# Editing a nanobody against a DUF559 protein

A phenylalanine sits on a helix of this target, with an arginine a turn below it and a lysine and a glutamate a turn above. The target is a DUF559 domain-containing protein from Cytophagales, and the binder is a 124-residue nanobody. All structures and binding effects here come from computation, not experiment.

The target sequence: MPHQEYAKRMELQSTEESMRLYFALKERGVPAKLEQFDGYKHIDISVPEAKVNIEVDGIHHNRDAKQALSDLKRTYYSFLRGYLTIRIPNSLVRNDKLLDETADYLVDMLNVNRSNNFSKRRN

The starting nanobody: EVQLVESGGGLVQPGGSLRLSCAASGRTSNVRGMGWYRQAPGKGRELVAGISVSDGNTGYADSVKGRFTISRDNAKNTLYLQMNSLRPEDTAVYYCAFYVREVVGGRLPFYEYWGQGTLVTVSS

Backbone model:
Amino acid sequence: MPHQEYAKRMELQSTEESMRLYFALKERGVPAKLEQFDGYKHIDISVPEAKVNIEVDGIHHNRDAKQALSDLKRTYYSFLRGYLTIRIPNSLVRNDKLLDETADYLVDMLNVNRSNNFSKRRN
Amino acid sequence: EVQLVESGGGLVQPGGSLRLSCAASGRTSNVRGMGWYRQAPGKGRELVAGISVSDGNTGYADSVKGRFTISRDNAKNTLYLQMNSLRPEDTAVYYCAFYVREVVGGRLPFYEYWGQGTLVTVSS
Repeated sequence: MPHQEYAKRMELQSTEESMRLYFALKERGVPAKLEQFDGYKHIDISVPEAKVNIEVDGIHHNRDAKQALSDLKRTYYSFLRGYLTIRIPNSLVRNDKLLDETADYLVDMLNVNRSNNFSKRRN
Repeated sequence: EVQLVESGGGLVQPGGSLRLSCAASGRTSNVRGMGWYRQAPGKGRELVAGISVSDGNTGYADSVKGRFTISRDNAKNTLYLQMNSLRPEDTAVYYCAFYVREVVGGRLPFYEYWGQGTLVTVSS
């Protein structure tokens, strides 16, 4: 049972680090939302004003081909609704300096995409 | 350092309501966000709801949207979870978590503090 306990702890750690990114974005004024939880794998972060979804990938992400296909389908259907999906590996969130740098780059990306959406709406 | 104590759990019939509280003590000046997690027997811990300190924005797991409400009392450093229309599948130990920035060696890392949990049982 030790391996199952380690896997459960790593999944909880992934969820916790997803929340770290969410709050790092919030403290930068990003109107981020927690859109969906699947319990133990990852948290969906949405920024509807910018039409961007941000997903934080856990340590076991993409080890299962069925899981990988499911993730692609989610990205595809979000894309059909006009959303871009940005995937952030957990390693960028675990280190506090890397978390802050990641959040800074994400803010820039969100601002650019938000500006593009306003231009489309006006036309 | 932040110490968290959850309360308000108990036995309730399906369709009933409970209100969970999480009292925080210690250094709470740099709290950035708070959340409720739950862990059912034999399952992993899952995020139920979160709230941002900066703007009060909230988020919920799909399984609880419309039934649960997260809120906080800034003056008392207390986090709440109002749980309505409870179902047997909501049975779990509920944990609160605070997300805090603390200065360590000129850096401002994130720390996550956890309570000990409070048991909620939904059974007829």

Numbering runs sequentially along each chain, without an antibody scheme. The phenylalanine is target F23. The nanobody meets its helix and nearby residues using both its framework and its three binding loops, CDR1 to CDR3. Each variant is built on the best design so far, called the working design, and compared with it.

## E to H at position 112

How does E to H at position 112, in CDR3, compare with the starting design? It probably outperforms it.

Binder E112 only grazes target E16, and H112 has no steady contact. Removing a negative charge near another may help. In the framework, binder E46 now packs and hydrogen-bonds with target Y40, and binder L47 gains a backbone hydrogen bond with target G39. This variant becomes the working design.

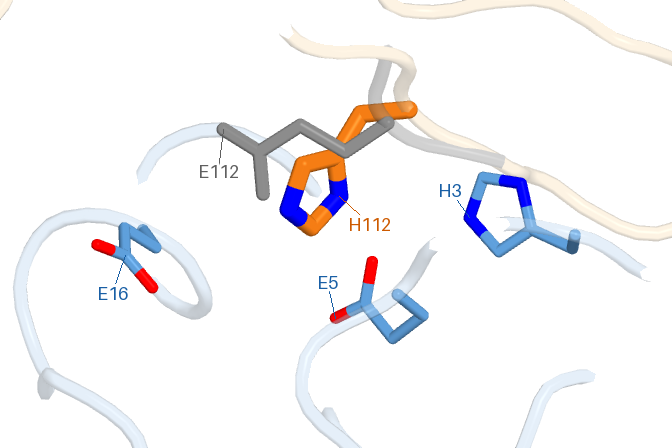
E to H at position 112 with target H3, E5 and E16; in close-ups the old side chain is gray, the new one orange and the target's residues blue. In every panel, a dashed line is a polar contact in that particular model; some don't hold up in repeat predictions, and the text doesn't count them.

## S to D at position 52

Does S to D at position 52, in CDR2, enhance affinity, reduce it or leave it alone? It is predicted to reduce it.

Binder S52 packs against target F23 and K26. Aspartate keeps the F23 contact, forms a salt bridge with K26, and packs and hydrogen-bonds with target Y22. These gains don't explain the decline, though stripping water from a charge beside aromatic rings may be costly. S52 stays.

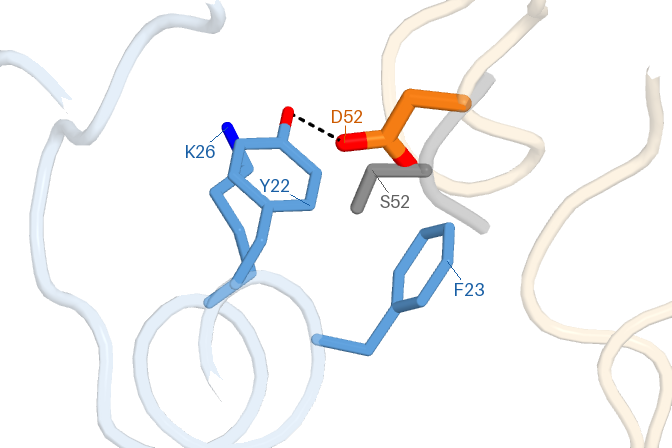
S to D at position 52, with target Y22, F23 and K26.

## Y to A at position 99

Which way does binding move with Y to A at position 99, in CDR3? Sharply downward, by prediction.

Binder Y99 lies against target M19, R20 and F23. With alanine, the nanobody has no reliable placement on the target. The broad ring probably supplies packing that a methyl group cannot replace, and Y99 is kept.

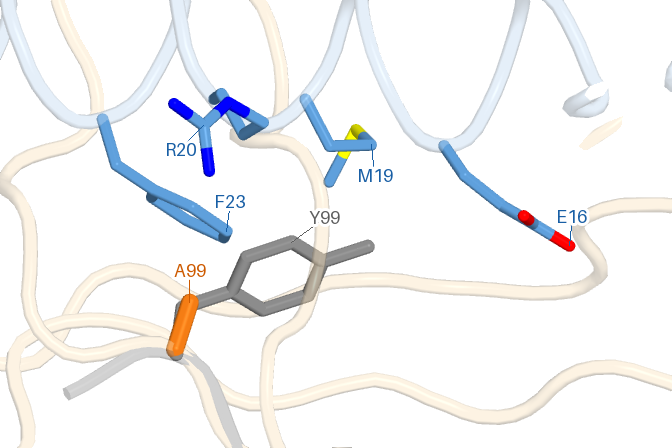
Y to A at position 99, overlaid on the earlier pose, with target E16, M19, R20 and F23.

## R to W at position 107

Does R to W at position 107, in CDR3, bring stronger binding? No, predicted binding weakens greatly.

Binder R107 only brushes target K97, yet the tryptophan variant yields no trustworthy complex. That light contact explains little. A bulky ring may suit this charged patch, which includes target D96, less well than flexible arginine does. The edit is dropped.

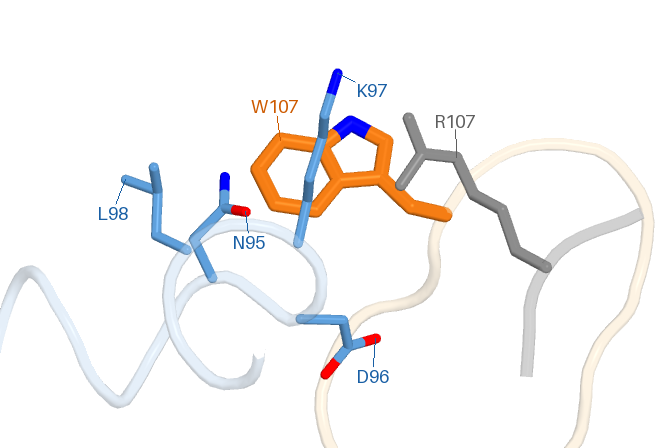
R to W at position 107, overlaid on the earlier pose, with target N95, D96, K97 and L98.

## Y to N at position 113

Does Y to N at position 113, at the end of CDR3, improve or worsen binding? It is expected to worsen it severely.

Binder Y113 has no lasting contact with the target, so contacts can't explain why the asparagine variant's placement becomes uncertain. The ring may support the loop's own shape. Y113 remains.

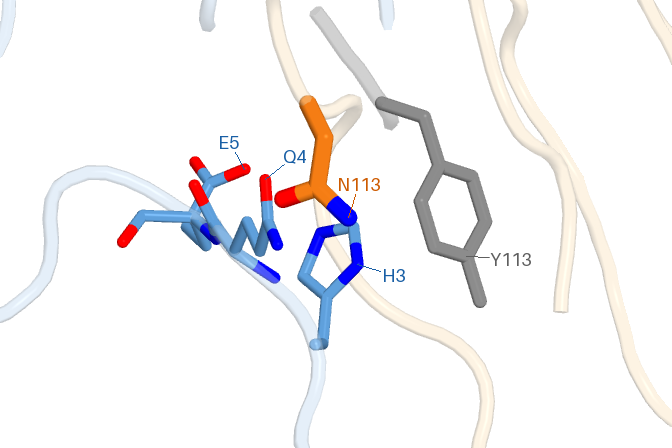
Y to N at position 113, overlaid on the earlier pose, with target H3, Q4 and E5.

## R to K at position 101

How does R to K at position 101, in CDR3, measure up? It probably underperforms the working design.

Binder R101 forms salt bridges with target E27 and D100, despite the like charge of target R28 nearby. Lysine packs and pairs with E27 but loses D100. Arginine's wide, forked tip seems better at spanning both acids, and it stays.

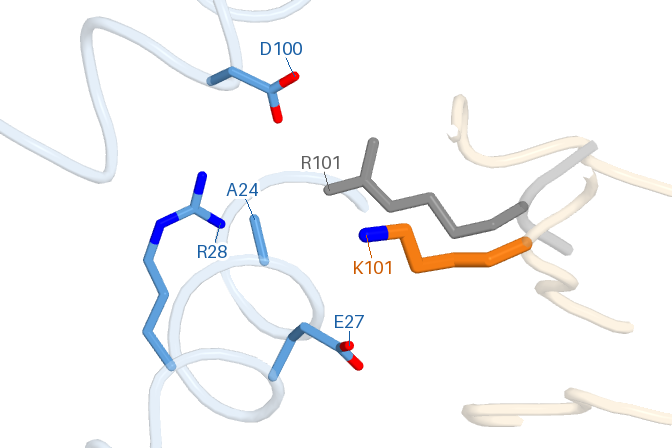
R to K at position 101, with target A24, E27, R28 and D100.

## F to L at position 110

Is F to L at position 110, in CDR3, enhancing, reducing or neutral for affinity? The prediction is enhancing.

Binder F110 packs against target F23, A24 and L99, with a backbone hydrogen bond to target R20. Leucine keeps that bond and the L99 contact, trading F23 and A24 for packing on R20. A smaller hydrophobic side chain may sit more comfortably between the helices. L110 joins H112 in the working design.

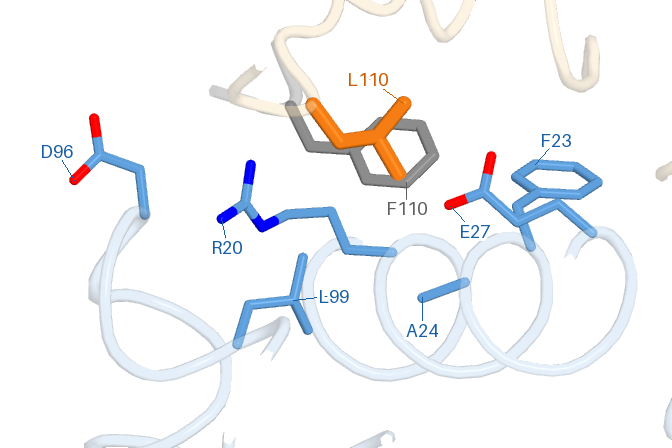
F to L at position 110, with target R20, F23, A24, E27, D96 and L99.

## G to H at position 33

Where does G to H at position 33, in CDR1, take binding? Steeply downward, in the model.

Binder G33 just reaches target F23. With histidine, no dependable binding arrangement emerges. Glycine may leave room for the target's ring, or permit a backbone shape the loop needs. It is retained.

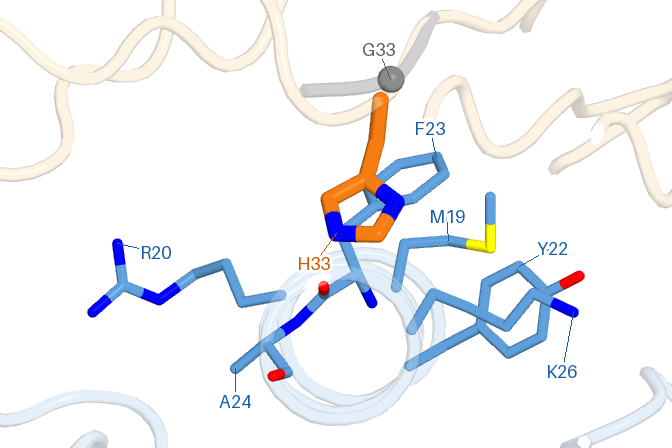
G to H at position 33, overlaid on the earlier pose, with target M19, R20, Y22, F23, A24 and K26.

## L to K at position 110

Does L to K at position 110 strengthen binding? No, computed binding is much weaker.

Binder L110 rests on target R20 and L99, while the lysine variant cannot be placed with confidence. A positive charge is probably unwelcome between an arginine and a leucine, where both hydrophobic residues tried give a defined complex. L110 stays.

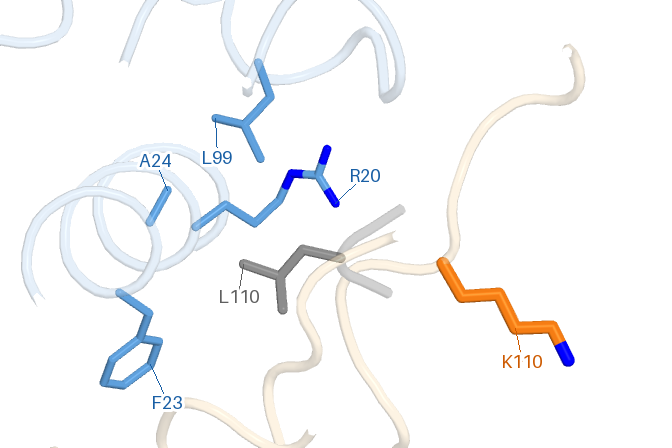
L to K at position 110, overlaid on the earlier pose, with target R20, F23, A24 and L99.

## R to F at position 32

Does R to F at position 32, in CDR1, help or hurt binding? It is predicted to hurt.

Binder R32 makes a salt bridge with target E27. Phenylalanine packs against that glutamate but offers no opposite charge, which likely accounts for the decline. The edit is set aside.

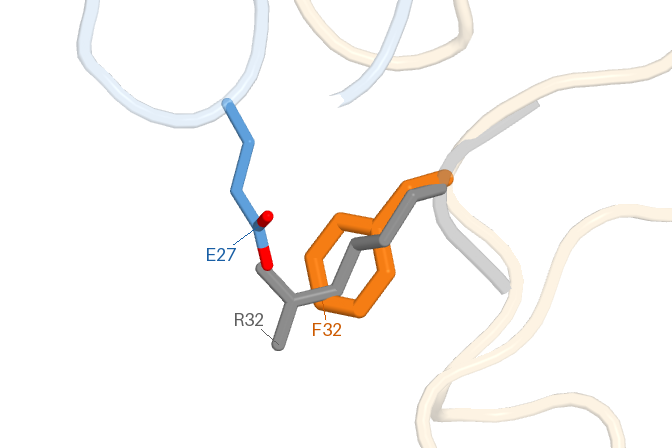
R to F at position 32, with target E27.

## D to E at position 55

How does D to E at position 55, in CDR2, fare against the working design? It probably falls short.

Either acid forms a salt bridge with target K26, and in the variant binder N57 also packs and hydrogen-bonds with that lysine. The contacts don't account for the result, though a longer, more flexible side chain may cost more to hold still. D55 is kept.

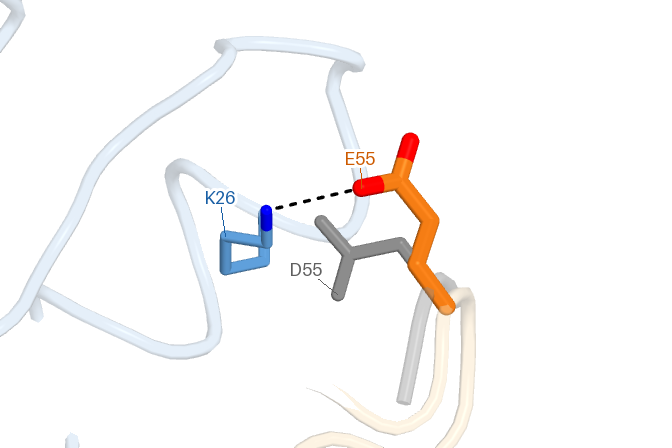
D to E at position 55, with target K26.

## G to D at position 33, I to V at position 51, Y to L at position 111

Do G to D at position 33, I to V at position 51 and Y to L at position 111 together raise or reduce affinity? They are predicted to reduce it greatly.

Binder G33 in CDR1 and I51 in CDR2 lightly touch target F23, while Y111 in CDR3 skims target R20 and D96. The variant has no convincing docked position. Losing glycine is a plausible cause, given the histidine result, but the edits cannot be separated. None is carried forward.

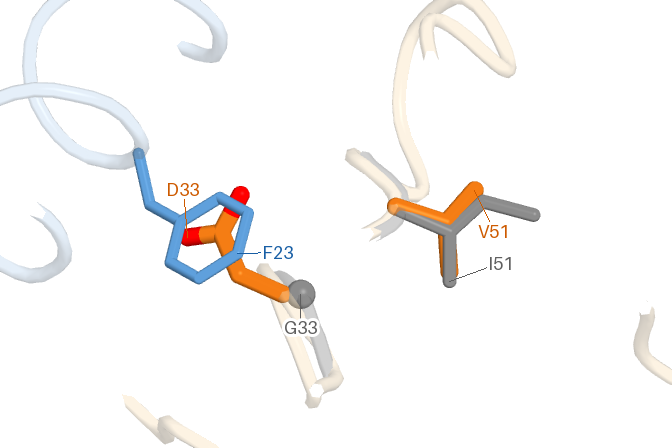
G to D at position 33 and I to V at position 51, overlaid on the earlier pose, with target F23.

## D to K at position 55, Y to L at position 99, R to E at position 101

Which way does binding go with D to K at position 55, Y to L at position 99 and R to E at position 101? Far downward, as modelled.

No reliable complex is found. Binder D55 had paired with target K26, and binder R101 with target E27 and D100, so both reversals would bring like charges together. Leucine also removes the ring that covered target M19, R20 and F23. Any of these could contribute, and all are discarded.

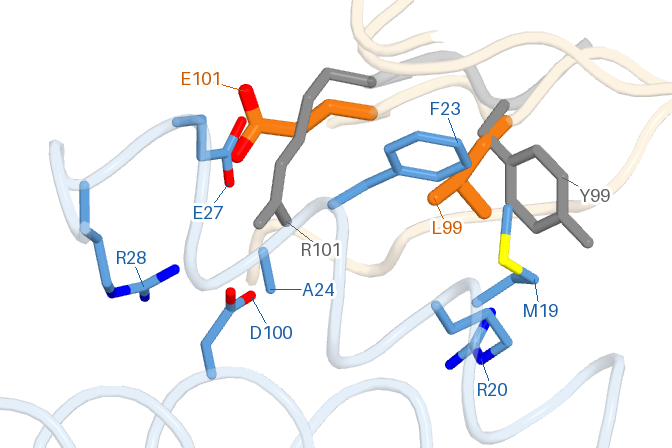
Y to L at position 99 and R to E at position 101, overlaid on the earlier pose, with target M19, R20, F23, A24, E27, R28 and D100.

## R to M at position 101

Does R to M at position 101 give tighter binding? No, it is expected to be far weaker.

Methionine packs on target E27 but loses arginine's salt bridges to E27 and D100. The nanobody shifts: binder S52 leaves target F23 and K26 for Y22, binder Y99 loses target R20, and binder R45 reaches target E11 and Q13. Taken with the milder lysine result, this suggests the positive charge anchors the pose. R101 stays.

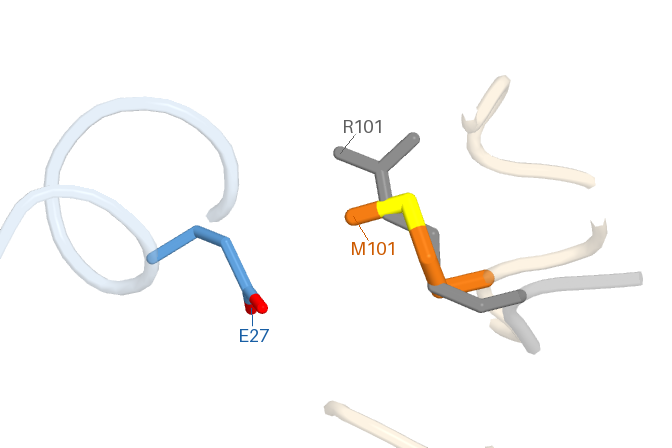
R to M at position 101, with the old binder overlaid on the new pose and target E27 drawn.

## P to V at position 109

What does P to V at position 109, in CDR3, do to binding? It is predicted to weaken it greatly.

Both residues pack against target D96. Binder S52 and N57 gain contacts with target Y22, while binder R107 loses a salt bridge it makes to D96 in the working design. Proline's rigid backbone may hold CDR3 in a useful shape, and it is kept.

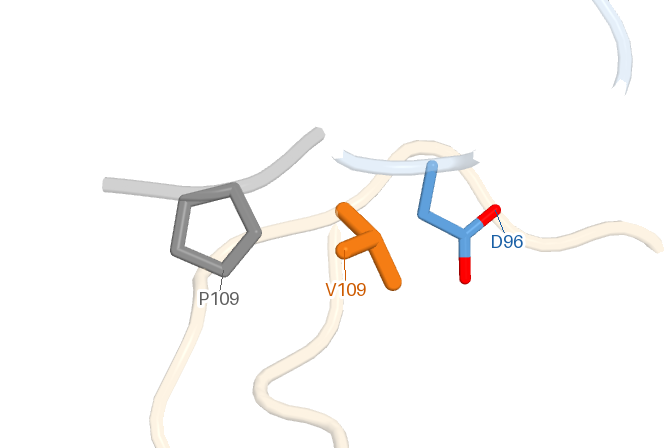
P to V at position 109, with target D96.

## V to T at position 31, R to K at position 32, N to E at position 57

How do V to T at position 31, R to K at position 32 and N to E at position 57 compare with the working design? Together they probably outperform it.

In CDR1, binder position 31 has no steady target contact either way, and K32 keeps the salt bridge to target E27 while adding packing. In CDR2, E57 grazes target Y22, K26 and A32, as asparagine did, and now K33 too. An acid may suit those lysines, but no edit can be credited alone.

Binder L47 gains packing on target G39. The bridge from binder R107 to target D96 disappears here too, so it seems dispensable. All three edits enter the working design.

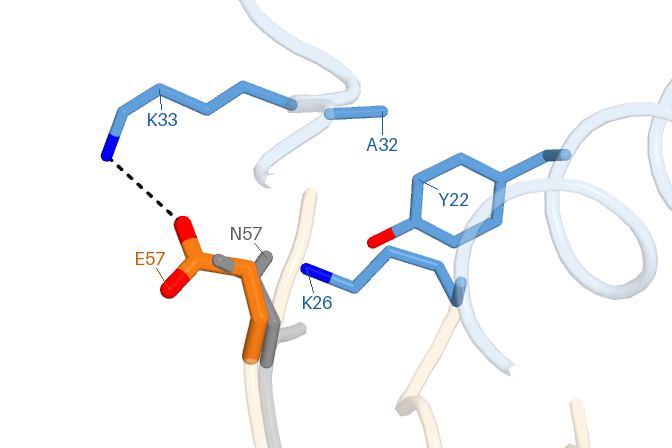
N to E at position 57, with target Y22, K26, A32 and K33.

## G to F at position 33

Is G to F at position 33 enhancing, reducing or neutral for affinity? Strongly reducing, in the prediction.

Binder G33 sits just within reach of target F23, but a ring here leaves the complex without a credible pose. This echoes histidine and the combination containing aspartate, suggesting little tolerance for added bulk. G33 remains.

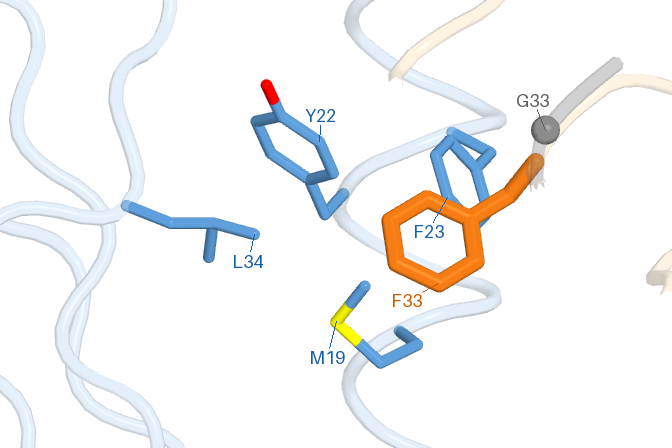
G to F at position 33, overlaid on the earlier pose, with target M19, Y22, F23 and L34.

## What this target wants from a binder

The best design overall carries T31, K32, E57, L110 and H112. It is predicted to bind far better than the start, with a confidently modelled interface.

Its sequence: EVQLVESGGGLVQPGGSLRLSCAASGRTSNTKGMGWYRQAPGKGRELVAGISVSDGETGYADSVKGRFTISRDNAKNTLYLQMNSLRPEDTAVYYCAFYVREVVGGRLPLYHYWGQGTLVTVSS

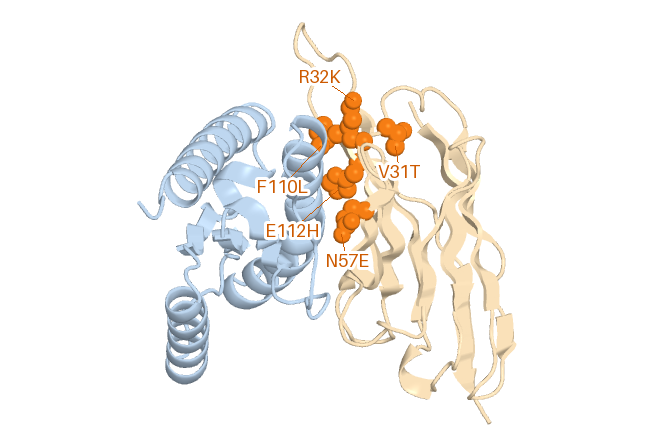
The final complex, with the target pale blue, the binder pale orange and side chains that differ from the start as orange spheres.

Around target F23, the predictions favor a close fit: the broad ring of binder Y99 across target M19, R20 and F23, a small uncharged S52, and glycine at binder position 33. Against target R20 and L99, binder position 110 does best with hydrophobic leucine.

They also favor matched charges around that core: binder R101 spanning target E27 and D100, a positive residue at binder position 32 for E27, and the short acid D55 for target K26. The framework completes the modelled interface, with binder Y37, R45 and W114 at target E16, and binder E46, L47, A61 and D62 along the target loop from F37 to Y40, though none of these was edited.

The predictions argue against bulk at binder position 33, lysine at 110, an acid at 52, and losing the positive charge at 32 or 101. They also favor keeping binder R107, P109 and Y113, whose modest or absent target contacts understate the computed cost of the replacements tried.